The target is a DRBM domain-containing protein from Bacteroidota, possibly just one domain of it. The site spans several strands, a loop between two of them and a neighboring helix.

Target sequence: MKTENFTEELHDVQGIKIRVITYQIGNEHYCHVYNLDPGAVIARAGSSTKDLAKQRALQKAKQRLLSATGNH

The binder is an antibody Fv that starts as: VH: EVQLVESGGGLVQPKGSLKLSCAASGFTISDYYMNWVRQAPGKGLEWVARISSKKYGGATYYADSVKDRFTISRDDSQSMLYLQMNNLKTEDTAMYYCVRGYLPRGFPNYYYALDYWGQGTLVTVSA VL: DIQMTQSTSSLSASLGDRVTISCRASQDIEDNVNWYQQKPDGTVKVLIYYADNLNSGVPSRFSGSGSGTDYSLTISNLEQEDIATYFCQQYFLNRTTFGGGTKLEIK

Modelled complex:
């Protein structure tokens, strides 16, 4: 079992810096989104494609960040 | 070995000010998140403030209970962490701990732990 | 802020018992929870990080579990030195919070 096609991106979501990591094990793609400060995983998703795993994880992360900040 | 030594606690009247210091040794303070955590007598732990590592710009965060009254800061060249406390209230009475925040780089999971705690300095706010 | 609730403030148990201390988050925190032990002399150490990972040097009788909003610390084969107060702590977003603590006493 091996991790393949690892990528790492840095994003900014409404002033909150996040790290987006993707990787693949077999035919399944995974995406983890980390809050850079204090450095916590804030969403995880898996899918049959990299783009869908990333889309799902980012949507979940954004929802959680908006919910925590109160967006008001 | 990692050591955190707090000082500057004492007795102060309401609406007064006090500045706490924490001397850090055994590690490079600028690489770490640094925190103040307090504990009122007989009560639980309450996170007060954090200042992020130099790598992440030294951003500061505060608990709602102290926001706009307390200021966390550090002097990386002297390995010092500070907490300026203004407009003190009786509910600020507590033991104040200097606490190191550790963020190891681990794939696929990162975690954040308060891994070293000082012995604390007591702040008493009383009329 | 994310609230962390430890519904049990104190617990009594016998040596050798298995005890479970619960912690509930006000929202899903994706396993971003640590467990801390505060001894009667005030010293604090981290026992469990990221929900279920045992910190180095911590006895294997300590374990963490849970997901989503519900998390637990389990102590098996309780020993005298386990007299302490146990705190959960979330670090999911930019401000961290502790649970109220659970004081463990041994009969």

Every complex here is a computed model, and every outcome is predicted rather than measured. HC and LC mark the binder's heavy- and light-chain residues, and unmarked residues are the target's. Numbering runs sequentially along each chain. Each mutant is made from the incumbent, the best design so far.

## Mutant 1

With HC Y33H + LC Y91N + LC L93N, does the binder become less sticky toward the target? Yes, it is predicted to be far less sticky.

In the incumbent, HC Tyr33 in CDR-H1 hydrogen-bonds to the Leu36 backbone and rests against Asp37 and Pro38. In CDR-L3, LC Tyr91 meets Ala40 and LC Leu93 meets Ala68. Smaller or more polar replacements may cover these surfaces poorly, but the mutant cannot be placed reliably.

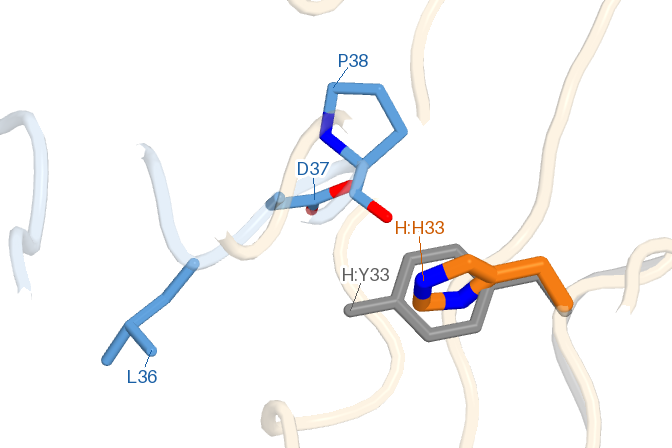
HC Y33H is overlaid on the earlier pose near Leu36, Asp37 and Pro38, with the old side chain gray, the new one orange and target residues blue. The close-ups each come from a single predicted structure, whose polar contacts are dashed; some don't hold up in repeat predictions, and the text doesn't count them.

## Mutant 2

Does HC R50S + HC N109G + HC Y111R leave binding better or worse? Neither; predicted binding is about equal, and the incumbent stays.

HC Ser50 gives up a salt bridge to Asp37 and contact with Pro38. In CDR-H3, HC Gly109 gains a backbone hydrogen bond to Tyr34, while HC Arg111 only grazes the target loop. Gains and losses may cancel.

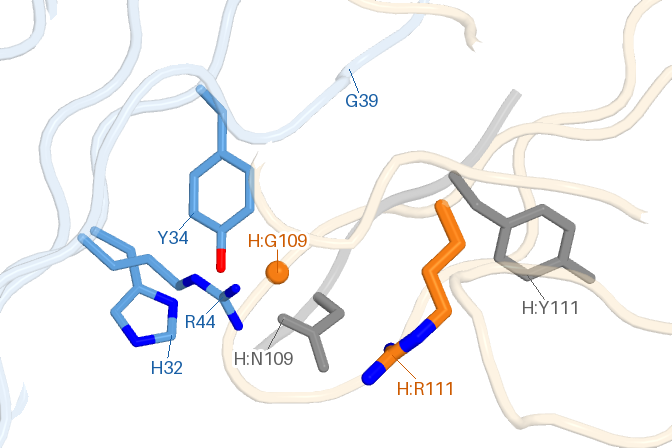
HC N109G + HC Y111R are shown with His32, Tyr34, Gly39 and Arg44.

## Mutant 3

What's the verdict on HC Y56D + LC Y91D? Unfavorable: much weaker predicted binding.

The tyrosines cover Leu36 and Ala40, respectively. Aspartates would bring charge to these nonpolar spots, near the already acidic Asp37. That is an inference, since no dependable complex emerges.

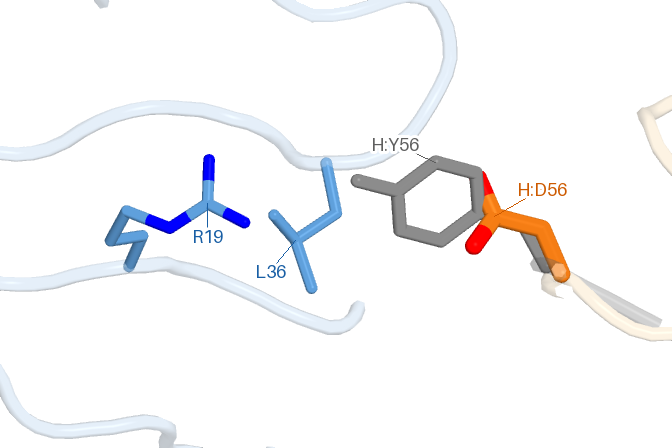
HC Y56D is overlaid on the earlier pose beside Arg19 and Leu36.

## Mutant 4

Does HC S53A + HC G57D + HC N109P + HC A113G reduce binding? No, modeled binding holds, though the mutations are not kept.

HC positions 53, 57 and 113 have little or no target contact before or after. HC Pro109 settles against Tyr34, but HC Pro108 loses its backbone hydrogen bond to that residue, plausibly an even trade.

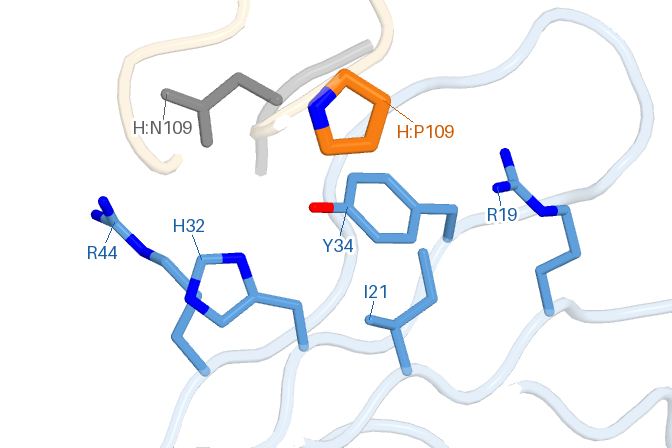
HC N109P is shown with Arg19, Ile21, His32, Tyr34 and Arg44.

## Mutant 5

Is the binder less sticky with HC Y33L + LC N32Q? Yes, it is predicted to be.

Leucine cannot make the hydrogen bond from HC Tyr33 to Leu36. LC Asn32 in CDR-L1 bonds to the Val41 backbone, and the longer glutamine may overshoot it. The mutant's placement is uncertain, and either mutation could be responsible.

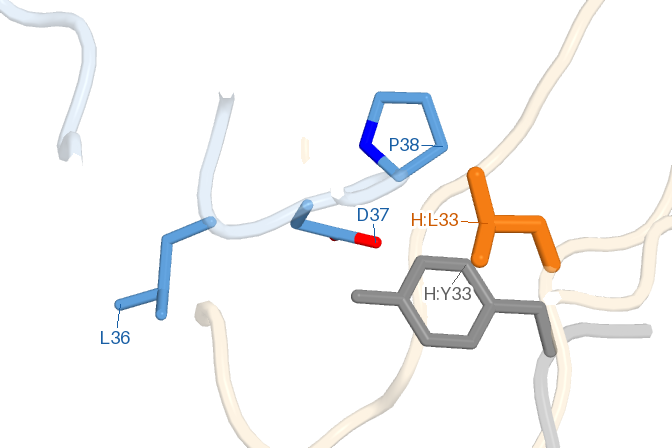
HC Y33L appears beside Leu36, Asp37 and Pro38.

## Mutant 6

Does HC Y110V + LC N32Y + LC F92R bind better or worse than the incumbent? Far worse, by prediction.

HC Tyr110 lies against Arg19 and Tyr34, and LC Phe92 against Ile42 and Arg64. No trustworthy pose results, but LC Arg92 might repel Arg64, and LC Tyr32 might crowd Ala40 and Val41.

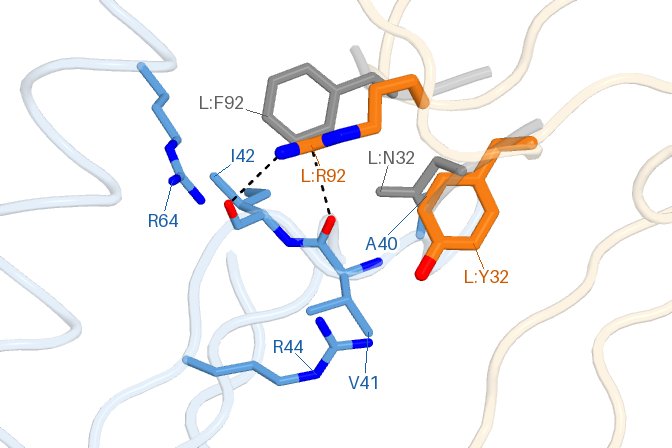
LC F92R + LC N32Y are shown with Ala40, Val41, Ile42 and Arg64.

## Mutant 7

What's the verdict on HC Y56N + HC L103W + LC F92V? Indifferent: no real predicted change, so the incumbent stays.

HC Asn56 loses the packing against Leu36, and LC Val92 only brushes Ile42. The larger HC Trp103 covers Pro38 as well as Gly39, and LC Leu93 picks up Ile42, which may compensate.

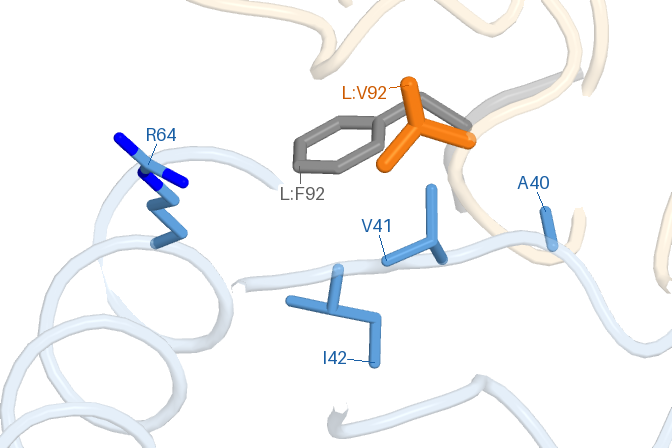
LC F92V appears with Ala40, Val41, Ile42 and Arg64.

## Mutant 8

Does HC Y56V + HC F107E + LC N32Q + LC L93Q reduce binding? Yes, predicted binding falls sharply.

HC Phe107 in CDR-H3 occupies a largely nonpolar patch of Thr3, Phe6, Ile21 and Tyr23, probably a poor home for glutamate. The other mutations alter residues touching Leu36, Val41 and Ala68. With no reliable structure, the blame cannot be divided.

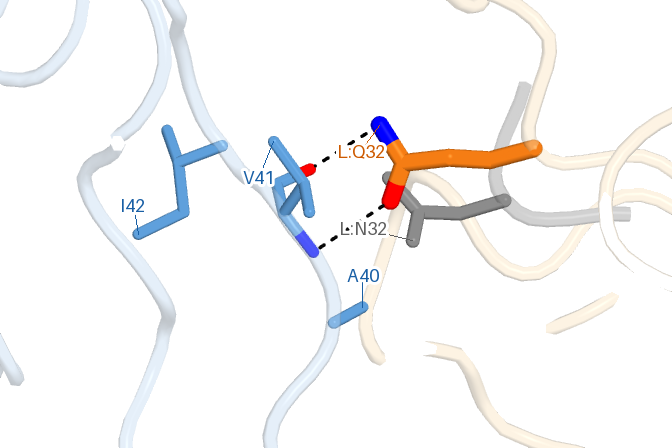
LC N32Q is shown beside Ala40, Val41 and Ile42.

## Mutant 9

With HC Y33F + LC Y91L + LC F92W, does the binder become less sticky? No, it models as about equally sticky and is not kept.

HC Phe33 lacks the hydroxyl that bonds to Leu36 but still meets Asp37. LC Leu91 only skims Ala40, while LC Trp92 retains Ile42 and Arg64. Neither tyrosine seems indispensable in this combination.

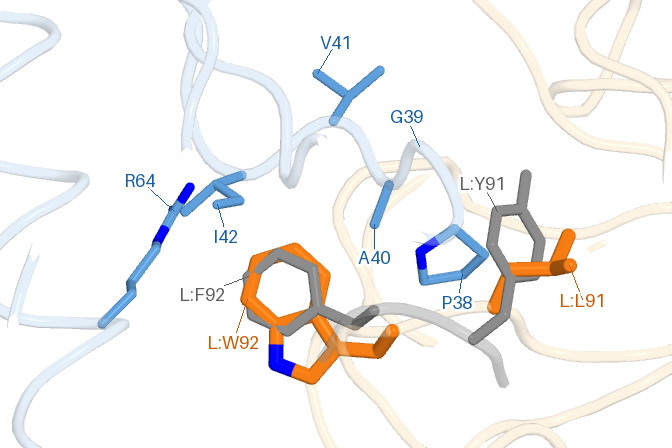
LC F92W + LC Y91L appear with Pro38, Ala40, Ile42 and Arg64.

## Mutant 10

Does HC Y111H + LC L93I leave binding better or worse? Neither; computed binding is about level, and the starting design remains the incumbent.

HC His111, like the tyrosine, hardly reaches Gly39. LC Ile93 trades Ala68 for Ile42 and Arg64, apparently exchanging one packing arrangement for a comparable one.

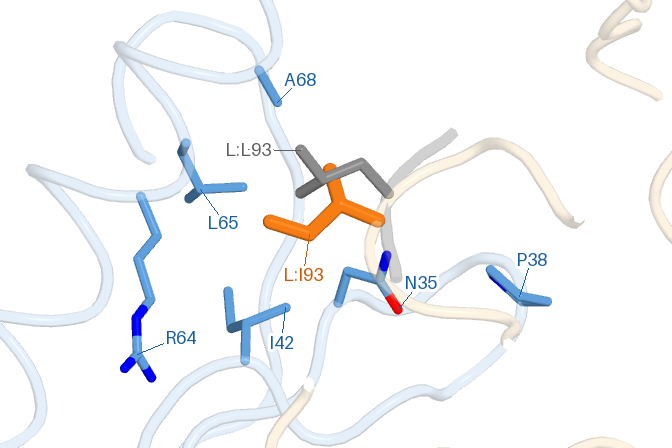
LC L93I is shown with Ile42, Arg64, Leu65 and Ala68.

## Mutant 11

What's the verdict on HC P108I + LC N94Q? Favorable: stronger predicted binding, and both mutations carry forward.

HC Ile108 keeps the Tyr23 contact and the backbone hydrogen bond to Tyr34, and also reaches Phe6. LC Gln94, like the asparagine, touches the target only lightly. Fuller coverage of the aromatic patch is a likely explanation, though neither mutation is tested alone.

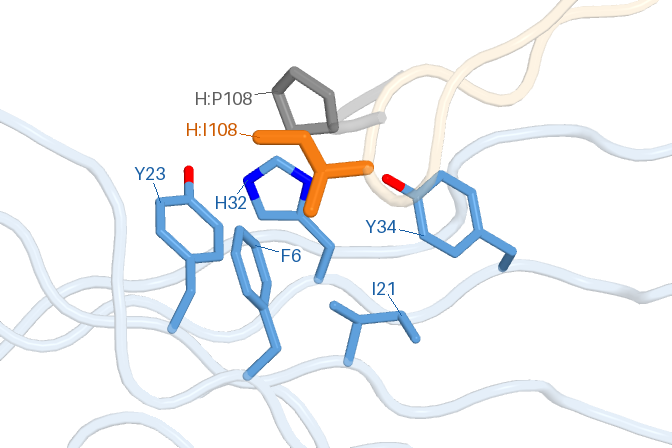
HC P108I appears with Phe6, Ile21, Tyr23 and Tyr34.

## Mutant 12

Does HC Y33H + LC F92Y reduce binding? Yes, it lowers predicted binding.

HC His33 bonds to the backbone of Pro38 instead of Leu36 and loses contact with Asp37. LC Tyr92 keeps the phenylalanine's contacts with Asn35 and Ile42. Farther off, HC Phe107 leaves Ile21 and HC Ile108 leaves Phe6, so looser nonpolar packing may contribute.

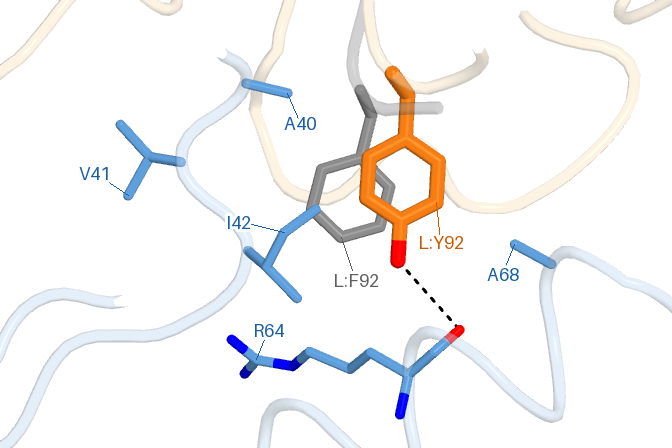
LC F92Y is shown with Ala40, Val41, Ile42 and Arg64.

## Mutant 13

Is the binder less sticky with HC S52K + LC Y91M? Yes, far less, according to the prediction.

HC Ser52 sits just within reach of Asp37, and LC Tyr91 rests on Ala40. Lysine complements the aspartate's charge but may be too long to fit, and methionine may replace the ring poorly. The modeled complex is too uncertain to tell.

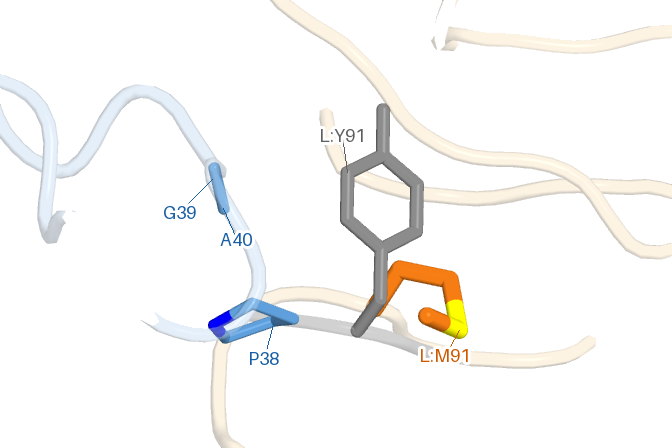
LC Y91M appears beside Pro38, Gly39 and Ala40.

## Mutant 14

Does HC G58S + HC P104F + HC Y110R + LC F92L bind better or worse? It is predicted to bind better and becomes the incumbent.

HC Arg110 replaces packing against Tyr34 and Gly39 with a backbone hydrogen bond to Tyr34. LC Leu92 keeps Ile42 but drops a bond to Asn35. HC Ser58 and HC Phe104 make no lasting contact. The benefit may be indirect, as HC Ser52 gains a hydrogen bond to Asp37 and LC Asp28 a salt bridge to Arg64.

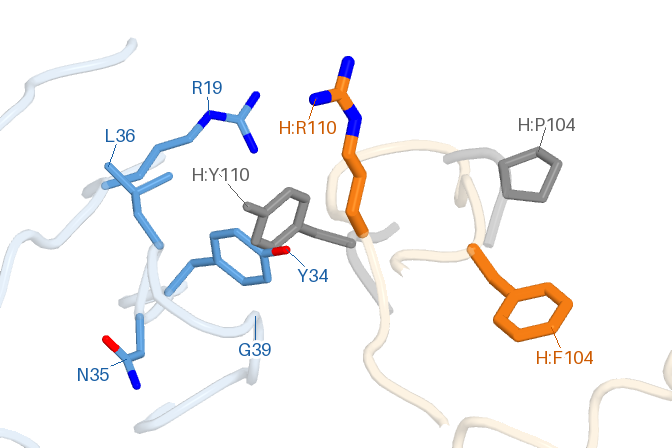
HC Y110R + HC P104F are shown with Arg19, Tyr34 and Gly39.

## Mutant 15

What's the verdict on HC R110Y + LC D52N + LC L92F? Unfavorable: weaker predicted binding.

The restored HC Tyr110 adds contacts with Glu8, Arg19 and Ile21, and LC Phe92 with Asn35 and Arg64, so the local contacts do not explain the decline. LC Asn52 stays off the target but removes a negative charge, and LC Glu30 loses its salt bridge to Lys60. Electrostatics may therefore matter.

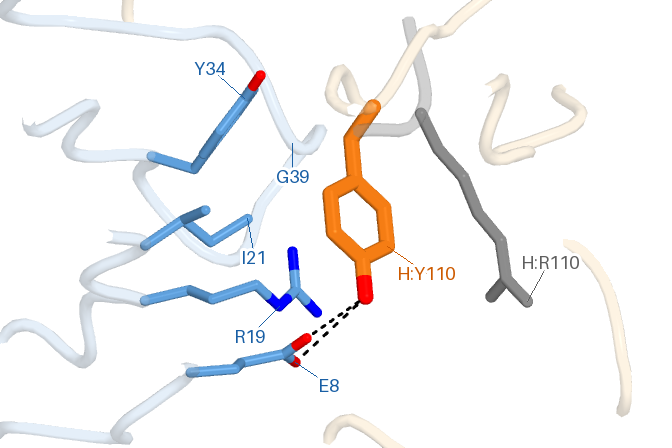
HC R110Y appears with Glu8, Arg19, Ile21 and Tyr34.

## Mutant 16

Does HC Y56F + HC G57N reduce binding? No, it increases predicted binding, and both mutations are kept.

In CDR-H2, HC Phe56 holds on to Leu36 and adds Lys17 and Asp37. Shedding the hydroxyl may let the ring sit closer. HC Asn57 makes no stable contact, though it could influence the loop's shape.

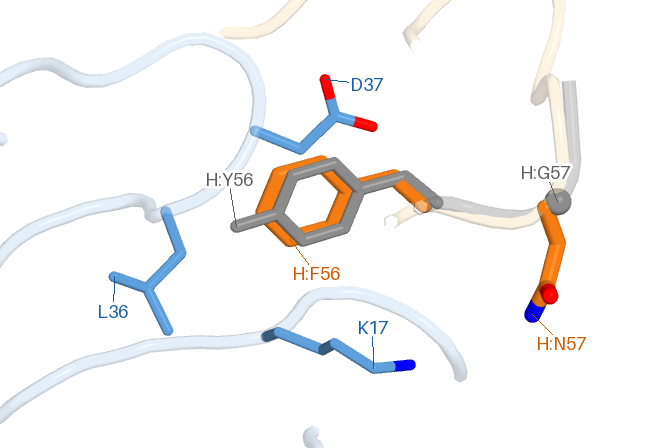
HC Y56F + HC G57N are shown with Lys17, Leu36 and Asp37.

## Mutant 17

With HC Y33S + HC S53P + HC N109L, does the binder become less sticky? No, it is predicted to be stickier, and all three carry forward.

HC Ser33 gives up the ring's packing against Asp37 and Pro38 and, like HC Pro53, merely grazes Asp37. HC Leu109 loses a hydrogen bond to Arg19 and most contact with Tyr34. These changes do not explain the gain directly. The binder's loops may resettle, since HC Leu103 now meets Pro38 and Gly39, and HC Phe107 meets Phe6.

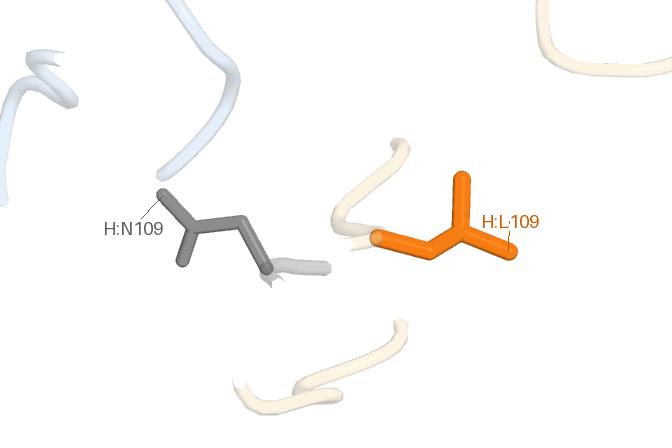
HC N109L is shown with the old binder overlaid on the new pose and no target residue near enough to draw.

## What the predictions favor

Mutant 17 is the overall best, with far stronger predicted binding than the start. It carries HC Y33S + S53P + Y56F + G57N + G58S + P104F + P108I + N109L + Y110R and LC F92L + N94Q.

Its sequence is: VH: EVQLVESGGGLVQPKGSLKLSCAASGFTISDYSMNWVRQAPGKGLEWVARISPKKFNSATYYADSVKDRFTISRDDSQSMLYLQMNNLKTEDTAMYYCVRGYLFRGFILRYYALDYWGQGTLVTVSA VL: DIQMTQSTSSLSASLGDRVTISCRASQDIEDNVNWYQQKPDGTVKVLIYYADNLNSGVPSRFSGSGSGTDYSLTISNLEQEDIATYFCQQYLLQRTTFGGGTKLEIK

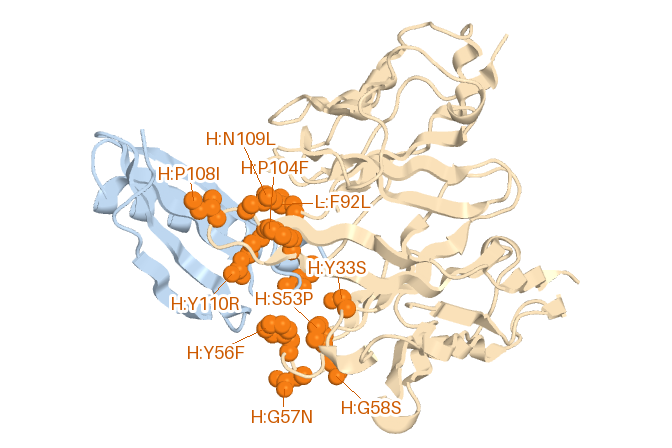
The final complex shows the target in pale blue and the binder in pale orange, with side chains that differ from the start as orange spheres.

The predictions favor nonpolar side chains at HC 107 and HC 108, here phenylalanine and isoleucine, over Phe6, Ile21 and Tyr23, with a backbone hydrogen bond to Tyr34. Along the target loop and adjoining strand, HC Phe56, HC Leu103, HC Tyr112, LC Tyr91, LC Leu92 and LC Leu93 supply further packing.

The best model also matches charges and polar groups. LC Asp28, LC Glu30 and LC Asp31, never mutated here, face the basic cluster of Arg44, Lys60 and Arg64. HC Arg50 and the small HC Ser52 engage Asp37, although that salt bridge appears replaceable, and LC Asn32 bonds to the Val41 backbone.

Because the mutations come in groups, the cautions are tentative. The predictions disfavor charge at HC 56, HC 107 or LC 92, small polar residues at LC 91, and larger residues at LC 32 or HC 52. They do not require aromatic rings at HC 33, HC 110 or LC 92, where more contact need not mean stronger predicted binding.